Target, a bacterial RelE-family toxin-antitoxin protein: MNKDYEIHYLPLFQDDLMKTVYYISNILENPDAALKLVDDVEKVILKRSQNPLSFEPFRSKHKRKHSYYRIYIRNYVIFYVVIGNVMEVRRFLYNKRDISEYL

Starting binder, a nanobody (VHH): QVQLVETGGGLVQPGGSLRLSCTASGFLFGFSEMNWVRQAPGKGLEWLSSISDDGSTTLYADSVKGRFTISRDNAKNTLYLQMNSLQPDDTAVYFCAKSRPLGPLGDYQYWGQGTQVTVSS

The predicted pose of the binder on its target:
């Protein structure tokens, strides 16, 4: 069954993305690269929304009401959940190497 | 799925006012330059107004400057056009449209279905 998913962007995701956009545009003085990043982020989210449940969920030690899913883009990761027919985009984070401190 | 949905059109007498709304979903509205564009019967598209992503910069075509006001509410993902002193020449279908980032002027990435505005006695 094909399903059209609505995409909802949480304020926290938008705040996360704005921080990176501000850094690229204003600190690195490269506003064209910031615009390209926003466009690329939007495109990968729209593409994922066509089948947002077909990817392996993020494995978490914490019990959560909804499984988290990931989209990797450049050095970033986007986290989202699916609630009914809504793909709710929650975080935009730098792809950290936190676990590498034990490797 | 991307959607832009215009509302608020209708029939109004000359000299009247209307406020159009455009509700956005599916794309990063708060990071996007947004536009109002209209198409009069039998004519091409006419750009009316643009607003920057944060609302700090607005631009208007000479034909509507002083009569129309563009605004946005990013918390509601909504674009507005306040239209005052409407005349029969303003009769058209009104569209909201998202600019293509880094694209040429008049290159719009997403469009609404439009809302009809008719100015007639």
């Amino acid at each position: 069954m094909n399903k059209d998913y609505e995409i909802h962007y949480l304020p926290l995701f938008q705040d996360d993305l704005m921080k990176t956009v501000y850094y690229i545009s204003n600190i690195l003085e490269n506003p064209d690269a910031a615009l390209k990043l926003v466009d690329d982020v939007e495109k990968v989210i729209l593409k994922r929304s066509q089948n947002p449940l077909s990817f392996e969920p993020f494995r978490s030690k914490h019990k959560r009401k909804h499984s988290y899913y990931r989209i990797y883009i450049r050095n970033y990761v986007i986290f989202y959940v699916v609630i009914g027919n809504v793909m709710e985009v929650r975080r935009f984070l730098y792809n950290k190497r936190d676990i590498s401190e034990y490797l | 799925q991307v959607q832009l949905v215009e509302t608020g059109g209708g029939l109004v007498q000359p000299g009247g006012s209307l406020r159009l709304s455009c509700t956005a979903s599916g794309f990063l509205f708060g990071f996007s330059e947004m536009n109002w564009v209209r198409q009069a019967p039998g004519k091409g598209l006419e750009w009316l107004s643009s607003i920057s992503d944060d609302g700090s910069t607005t631009l208007y075509a000479d034909s509507v400057k002083g009569r129309f006001t563009i605004s946005r509410d990013n918390a509601k993902n909504t674009l507005y056009l306040q239209m005052n002193s409407l005349q029969p020449d303003d009769t058209a279908v009104y569209f909201c449209a998202k600019s293509r980032p880094l694209g040429p002027l008049g290159d719009y990435q997403y469009w609404g279905q439009g809302t009809q505005v008719t100015v007639s006695s």

The site spanned a helical face of the target and a neighboring strand. Residues are numbered sequentially along each chain, not by an antibody scheme. In the binder's CDR1, the G26 backbone hydrogen-bonded to target Y9, F27 and L28 lay against target E42, and F31 covered a hydrophobic patch. In CDR3, P101 and L102 rested on the target's D32 to D39 stretch, and Y110 hydrogen-bonded to target E42. Framework residues Q1 and V2 met target Y5 and L46, respectively. All structures and effects here came from computational prediction, not measurement.

Each mutant was built on the best design so far, called the reference. My read on the first, F31S with L102M, was a large loss in predicted affinity. F31 had covered target L17, M18, V21 and V38, while L102 had touched target D32 and L35. The mutant could not be placed reliably. Stripping the ring from that hydrophobic patch seemed the likelier cause, but the mutations were not separated.

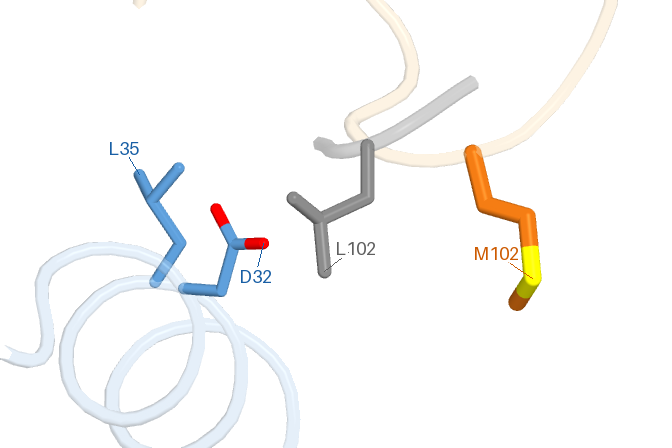
L102M near target D32 and L35, with the mutant laid onto the earlier pose (old side chain gray, new one orange, target residues blue). Each close-up shows one of several predicted models, with close polar atoms joined by dashes; the text counts only contacts that most of the models share.

Introduced into this binder, G26D was a predicted improvement. The backbone hydrogen bond to target Y9 stayed, and the new aspartate lay against target I7 and hydrogen-bonded to its backbone. It probably secured CDR1 to the strand in a way that glycine, lacking a side chain, could not. This mutant became the reference.

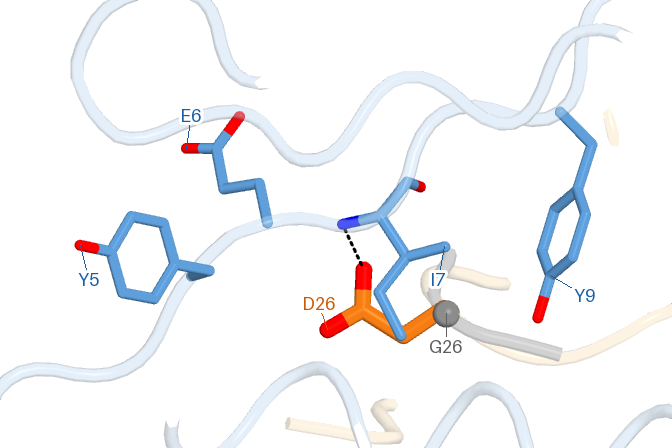
G26D beside target Y5, E6, I7 and Y9.

The Y110R mutant seemed, by prediction, to bind far less strongly than the reference. Tyrosine had hydrogen-bonded to target E42, and with arginine no dependable pose emerged. Arginine can pair with glutamate, so the ring's shape and the placement of its hydroxyl may have mattered more than charge.

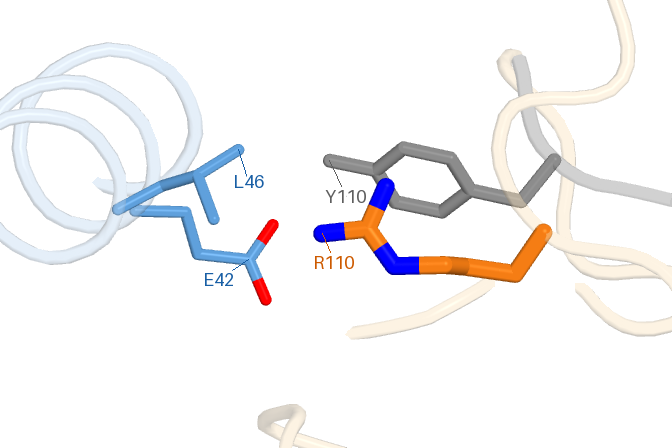
Y110R with target E42 and L46.

For L28W, binding was expected to fall sharply. Leucine had nestled against target Y9 and E42, with its backbone hydrogen-bonded to the latter. The mutant's placement was uncertain, perhaps because the indole was too bulky for that space.

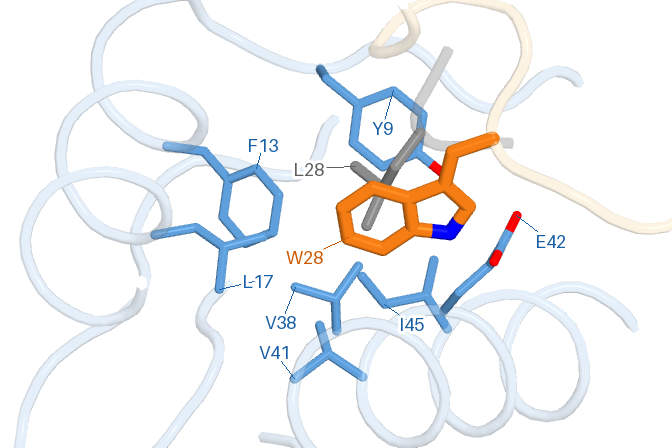
L28W among target Y9, F13, L17, V38 and E42.

D26L with P101R, when placed in the reference, seemed unfavorable to predicted binding. L26 touched target E6 and I7 and kept the backbone bond to Y9, but could not hydrogen-bond to I7. Position 101 traded contact with target D39 for a salt bridge to target D32, which binder L102 no longer reached. The lost hydrogen bond was a plausible cost, though either mutation could have been responsible.

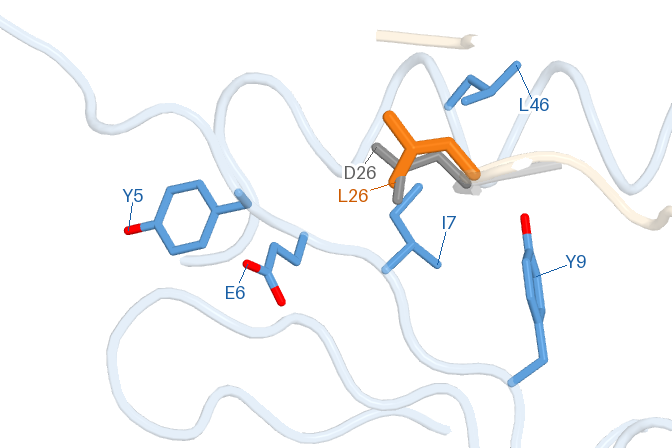
D26L beside target E6, I7 and Y9.

Binding-wise, the L102G mutant was predicted to be about unchanged. Leucine's contacts with target D32 and L35 disappeared, and glycine made no lasting ones, suggesting that this CDR3 side chain contributed little on balance. The reference kept leucine.

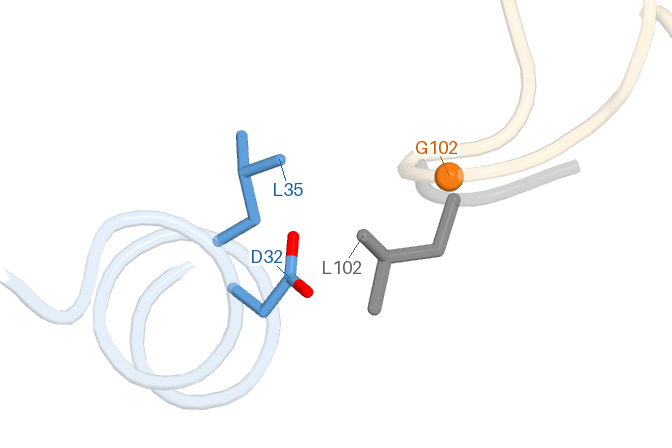
L102G with target D32 and L35.

I read L28N with L102I as a large loss in predicted affinity. L28 had leaned on target Y9 and E42, and L102 on target D32 and L35, but the mutant had no trustworthy pose. Since position 102 had just tolerated glycine, I suspected the polar asparagine at 28, though it was never tested alone.

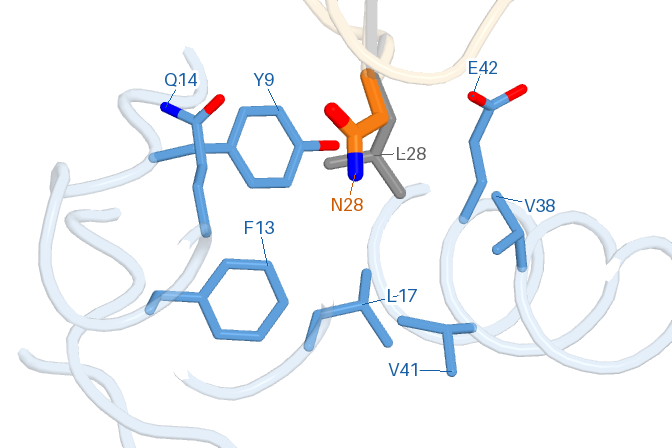
L28N near target Y9, F13 and E42, with the mutant laid onto the earlier pose.

Introduced together, F27W and L102V were a major setback for modelled binding. F27 had lain against target E42 and L102 against target D32 and L35, and neither replacement could be located with confidence. The larger ring may have disturbed CDR1, although a contribution from valine could not be excluded.

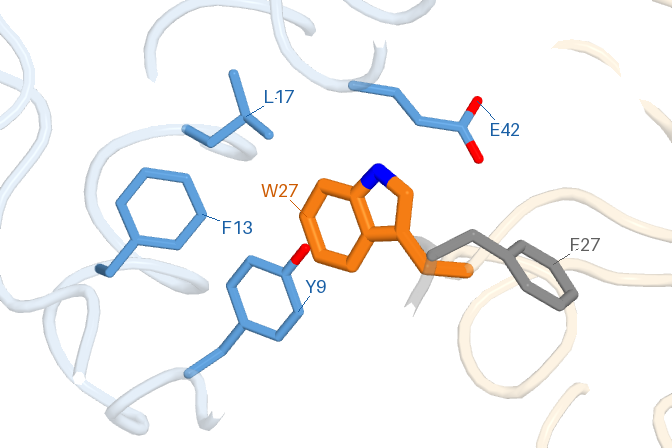
F27W with target Y9, F13, L17 and E42.

The F27R mutant appeared in the prediction to bind far more weakly than the reference. The ring that had rested on target E42 was gone, and no convincing arrangement emerged. As at binder position 110, a positive charge near this glutamate was apparently no substitute for the original aromatic shape.

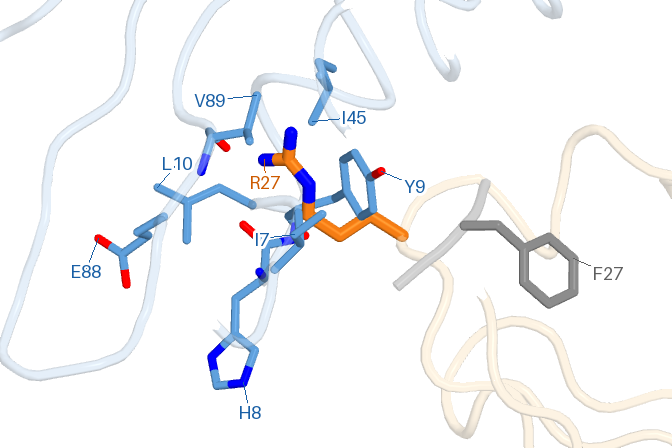
F27R near target I7, H8, Y9 and L10, with the mutant laid onto the earlier pose.

For D26F with Y110R, the model expected binding to drop steeply. The pair removed the side chains that had hydrogen-bonded to the target's I7 backbone and to E42, and the pose became unreliable. Y110R alone had already carried a large penalty, so this said little about phenylalanine at 26.

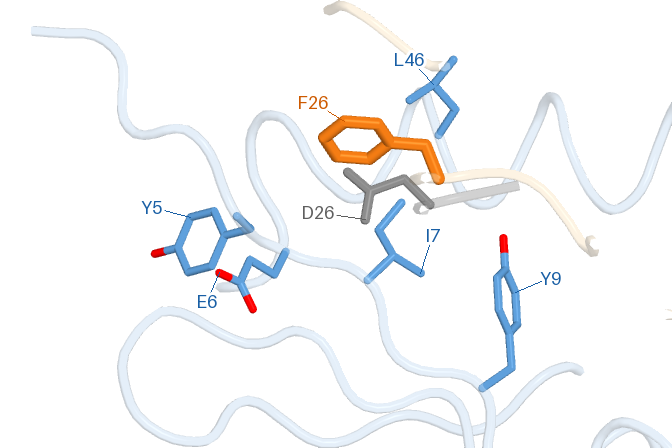
D26F beside target Y5, E6, I7 and Y9.

Placed in the reference, F31Y seemed strongly unfavorable to computed binding. F31 had sat against target Q14, L17, M18, V21 and V38, whereas the mutant could not be positioned with any certainty. Tyrosine adds only a hydroxyl, so this mostly nonpolar patch probably offered that group too little room or no partner.

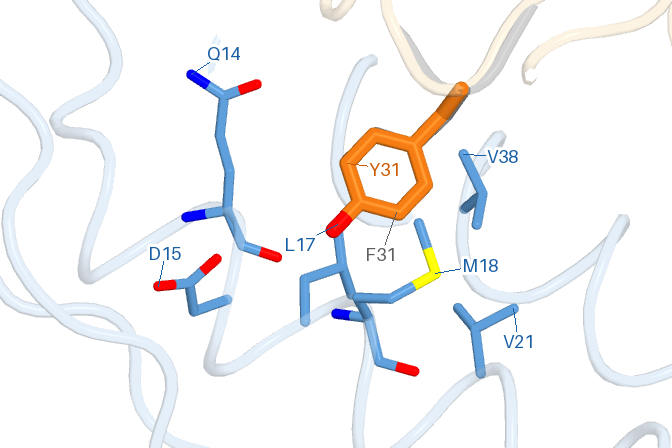
F31Y among target Q14, L17, M18, V21 and V38, with the mutant laid onto the earlier pose.

In binding terms, the mutant carrying P101R and L102W was predicted to be level with the reference. Where proline had touched target D39, arginine lay along V38 and D39 and formed salt bridges with D39 and E42. Position 102 moved from target D32 and L35 to K36, with a backbone hydrogen bond to D39. However, binder Y110 lost its bond to target E42, possibly offsetting the gains. The pair was not kept.

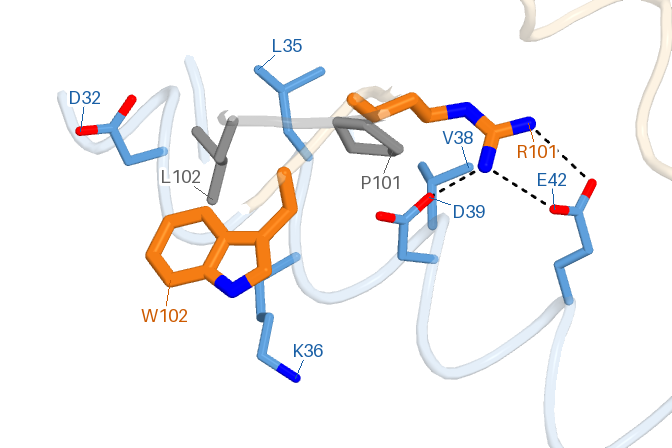
P101R and L102W with target D32, L35, K36, V38, D39 and E42.

My read on Y110Q was a severe loss in predicted affinity. Tyrosine's hydrogen bond to target E42 gave way to an ill-defined complex. Glutamine, like arginine, can donate hydrogen bonds, so both results pointed to a need for tyrosine's rigid geometry.

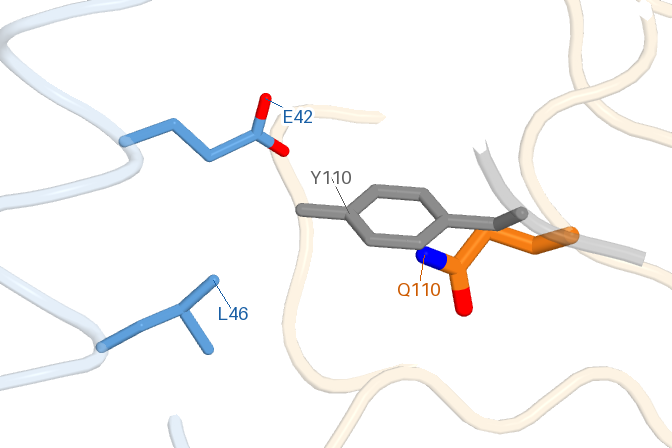
Y110Q with target E42 and L46.

Introduced as a pair, G30V and P101R improved predicted binding. In CDR1, glycine had made no lasting contact, while valine reached target Q14. R101 gave up proline's contact with target D39 and only grazed target D32, which binder L102 stopped touching. The contacts suggested valine as the source of the gain, but no mutant isolated it. Both mutations joined G26D in the reference.

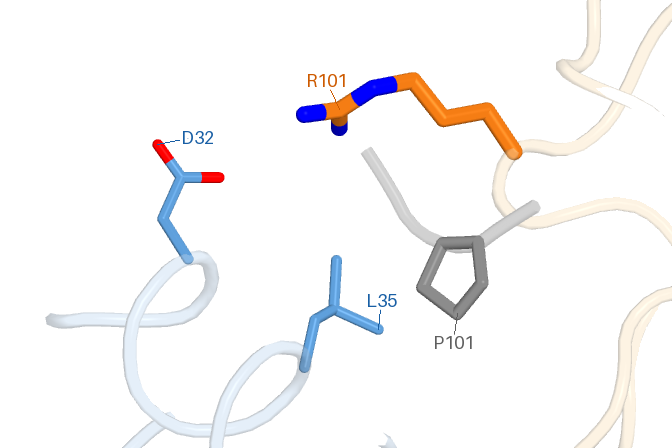
P101R near target D32 and L35, with the earlier binder laid onto the mutant's pose.

The mutant with F27V and R101K seemed, as modelled, to bind less strongly than the reference. V27 only brushed target Y9 and E42, where phenylalanine had rested against E42, and K101 lost arginine's faint contact with target D32. Binder Q109 gained a hydrogen bond to target D39, but binder Y110 lost its own to target E42, and binder R100 approached the like-charged target K43. Looser packing and repulsion may both have contributed.

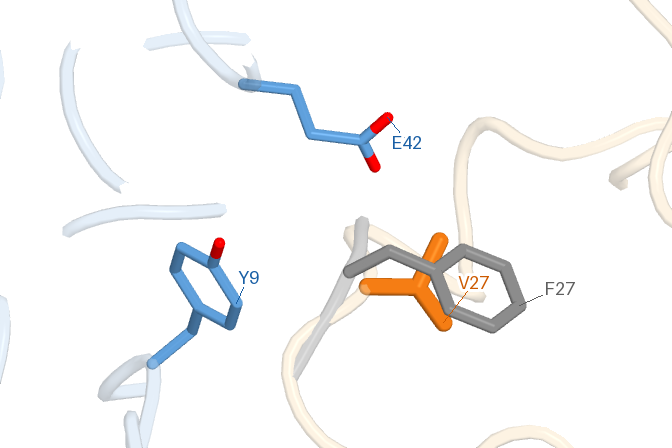
F27V with target Y9 and E42.

For D26S with R101Y, binding was expected to fall. Serine still touched target I7 and kept the backbone bond to Y9, but lacked aspartate's hydrogen bond to I7. Y101 lay on target L35 instead of skimming D32. As with D26L, the missing hydrogen bond was a reasonable suspect, again confounded by a mutation at 101.

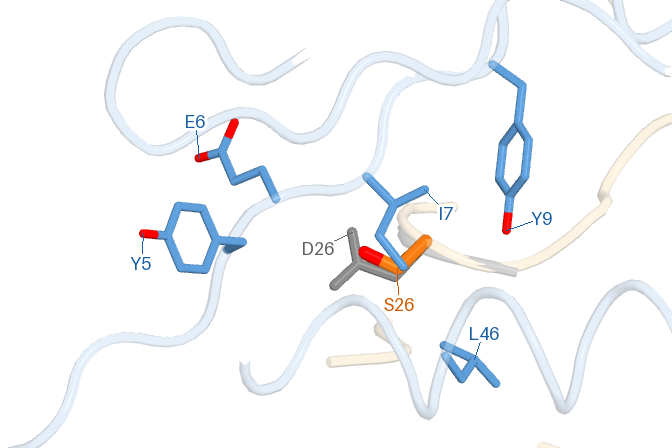
D26S beside target Y5, E6, I7 and Y9.

L102G, when placed in the current reference, seemed favorable to predicted binding. By now leucine had no stable target contact, and glycine only brushed target L35. The gains lay elsewhere, as binder V30 reached target M18 and binder R101 settled against target L35 and V38. Glycine's flexibility may have let the neighboring arginine lie down, which would explain why the same mutation had been neutral beside proline. It was carried forward.

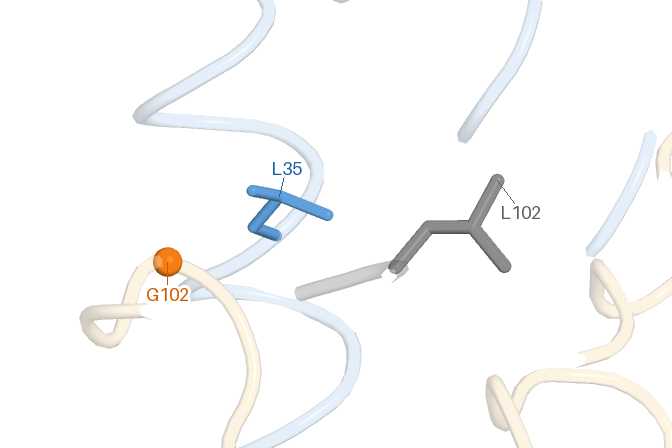
L102G near target L35, with the earlier binder laid onto the mutant's pose.

Binding-wise, the L28I mutant was predicted to be impaired. Isoleucine kept leucine's contacts with target Y9 and E42, including the backbone hydrogen bond, and added target F13. However, binder V30 lost target M18 and binder F31 lost target Q14. Branching closer to the backbone may have shifted the rest of CDR1.

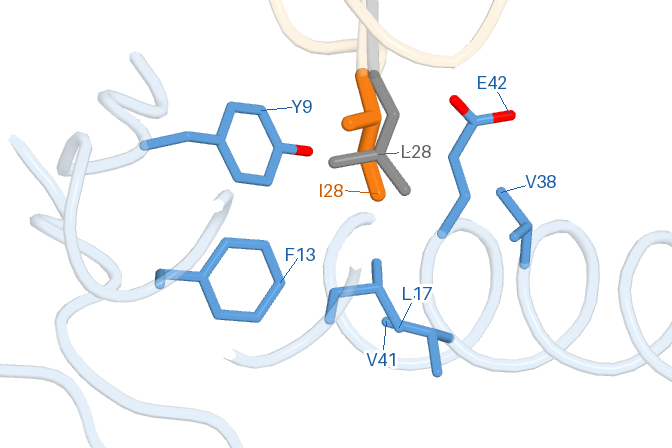
L28I among target Y9, F13, L17, V38, V41 and E42.

My read on V30R was no real difference in predicted affinity. Arginine touched target Q14 and M18 as valine had, perhaps through its aliphatic stem, while binder R101 lost contact with target L35. The reference kept valine.

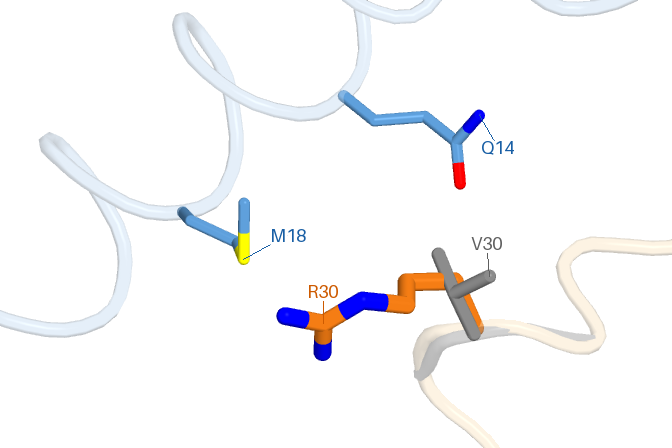
V30R with target Q14 and M18.

The best design carried G26D, G30V, P101R and L102G. It had a confidently modelled interface and was predicted to bind far better than the starting nanobody.

Final binder: QVQLVETGGGLVQPGGSLRLSCTASDFLFVFSEMNWVRQAPGKGLEWLSSISDDGSTTLYADSVKGRFTISRDNAKNTLYLQMNSLQPDDTAVYFCAKSRRGGPLGDYQYWGQGTQVTVSS

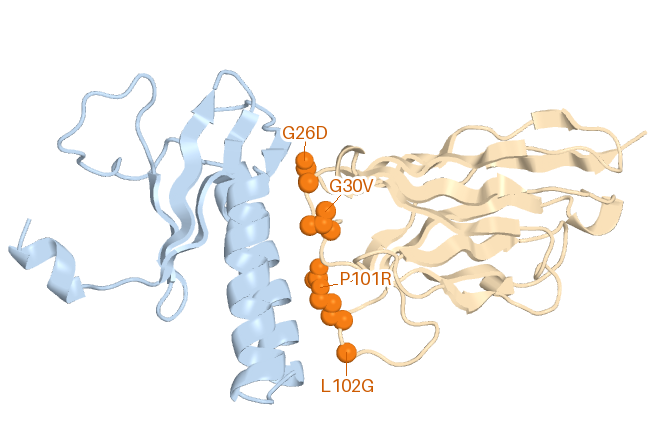
The whole final complex, with the target pale blue, the binder pale orange and the side chains that differ from the start as orange spheres.

Overall, the predictions favored a closely fitted CDR1. That meant aspartate at 26 to hydrogen-bond with the target's I7 backbone, phenylalanine at 27 against target E42, leucine at 28 against target Y9 and E42, and phenylalanine at 31 on the patch formed by target Q14, L17, M18 and V38. Position 30 was more permissive, with either valine or arginine reaching target Q14 and M18. Framework V2 remained against target L46.

In CDR3, the predictions favored tyrosine at 110, hydrogen-bonded to target E42, and arginine at 101 followed by glycine. In the final model, that arginine lay along target L35, V38 and D39 and formed salt bridges with D39 and E42 while the tyrosine kept its bond. The changes to avoid were replacing binder F27 or Y110, even with a charge complementary to target E42, enlarging or rebranching binder L28, and adding a hydroxyl to binder F31.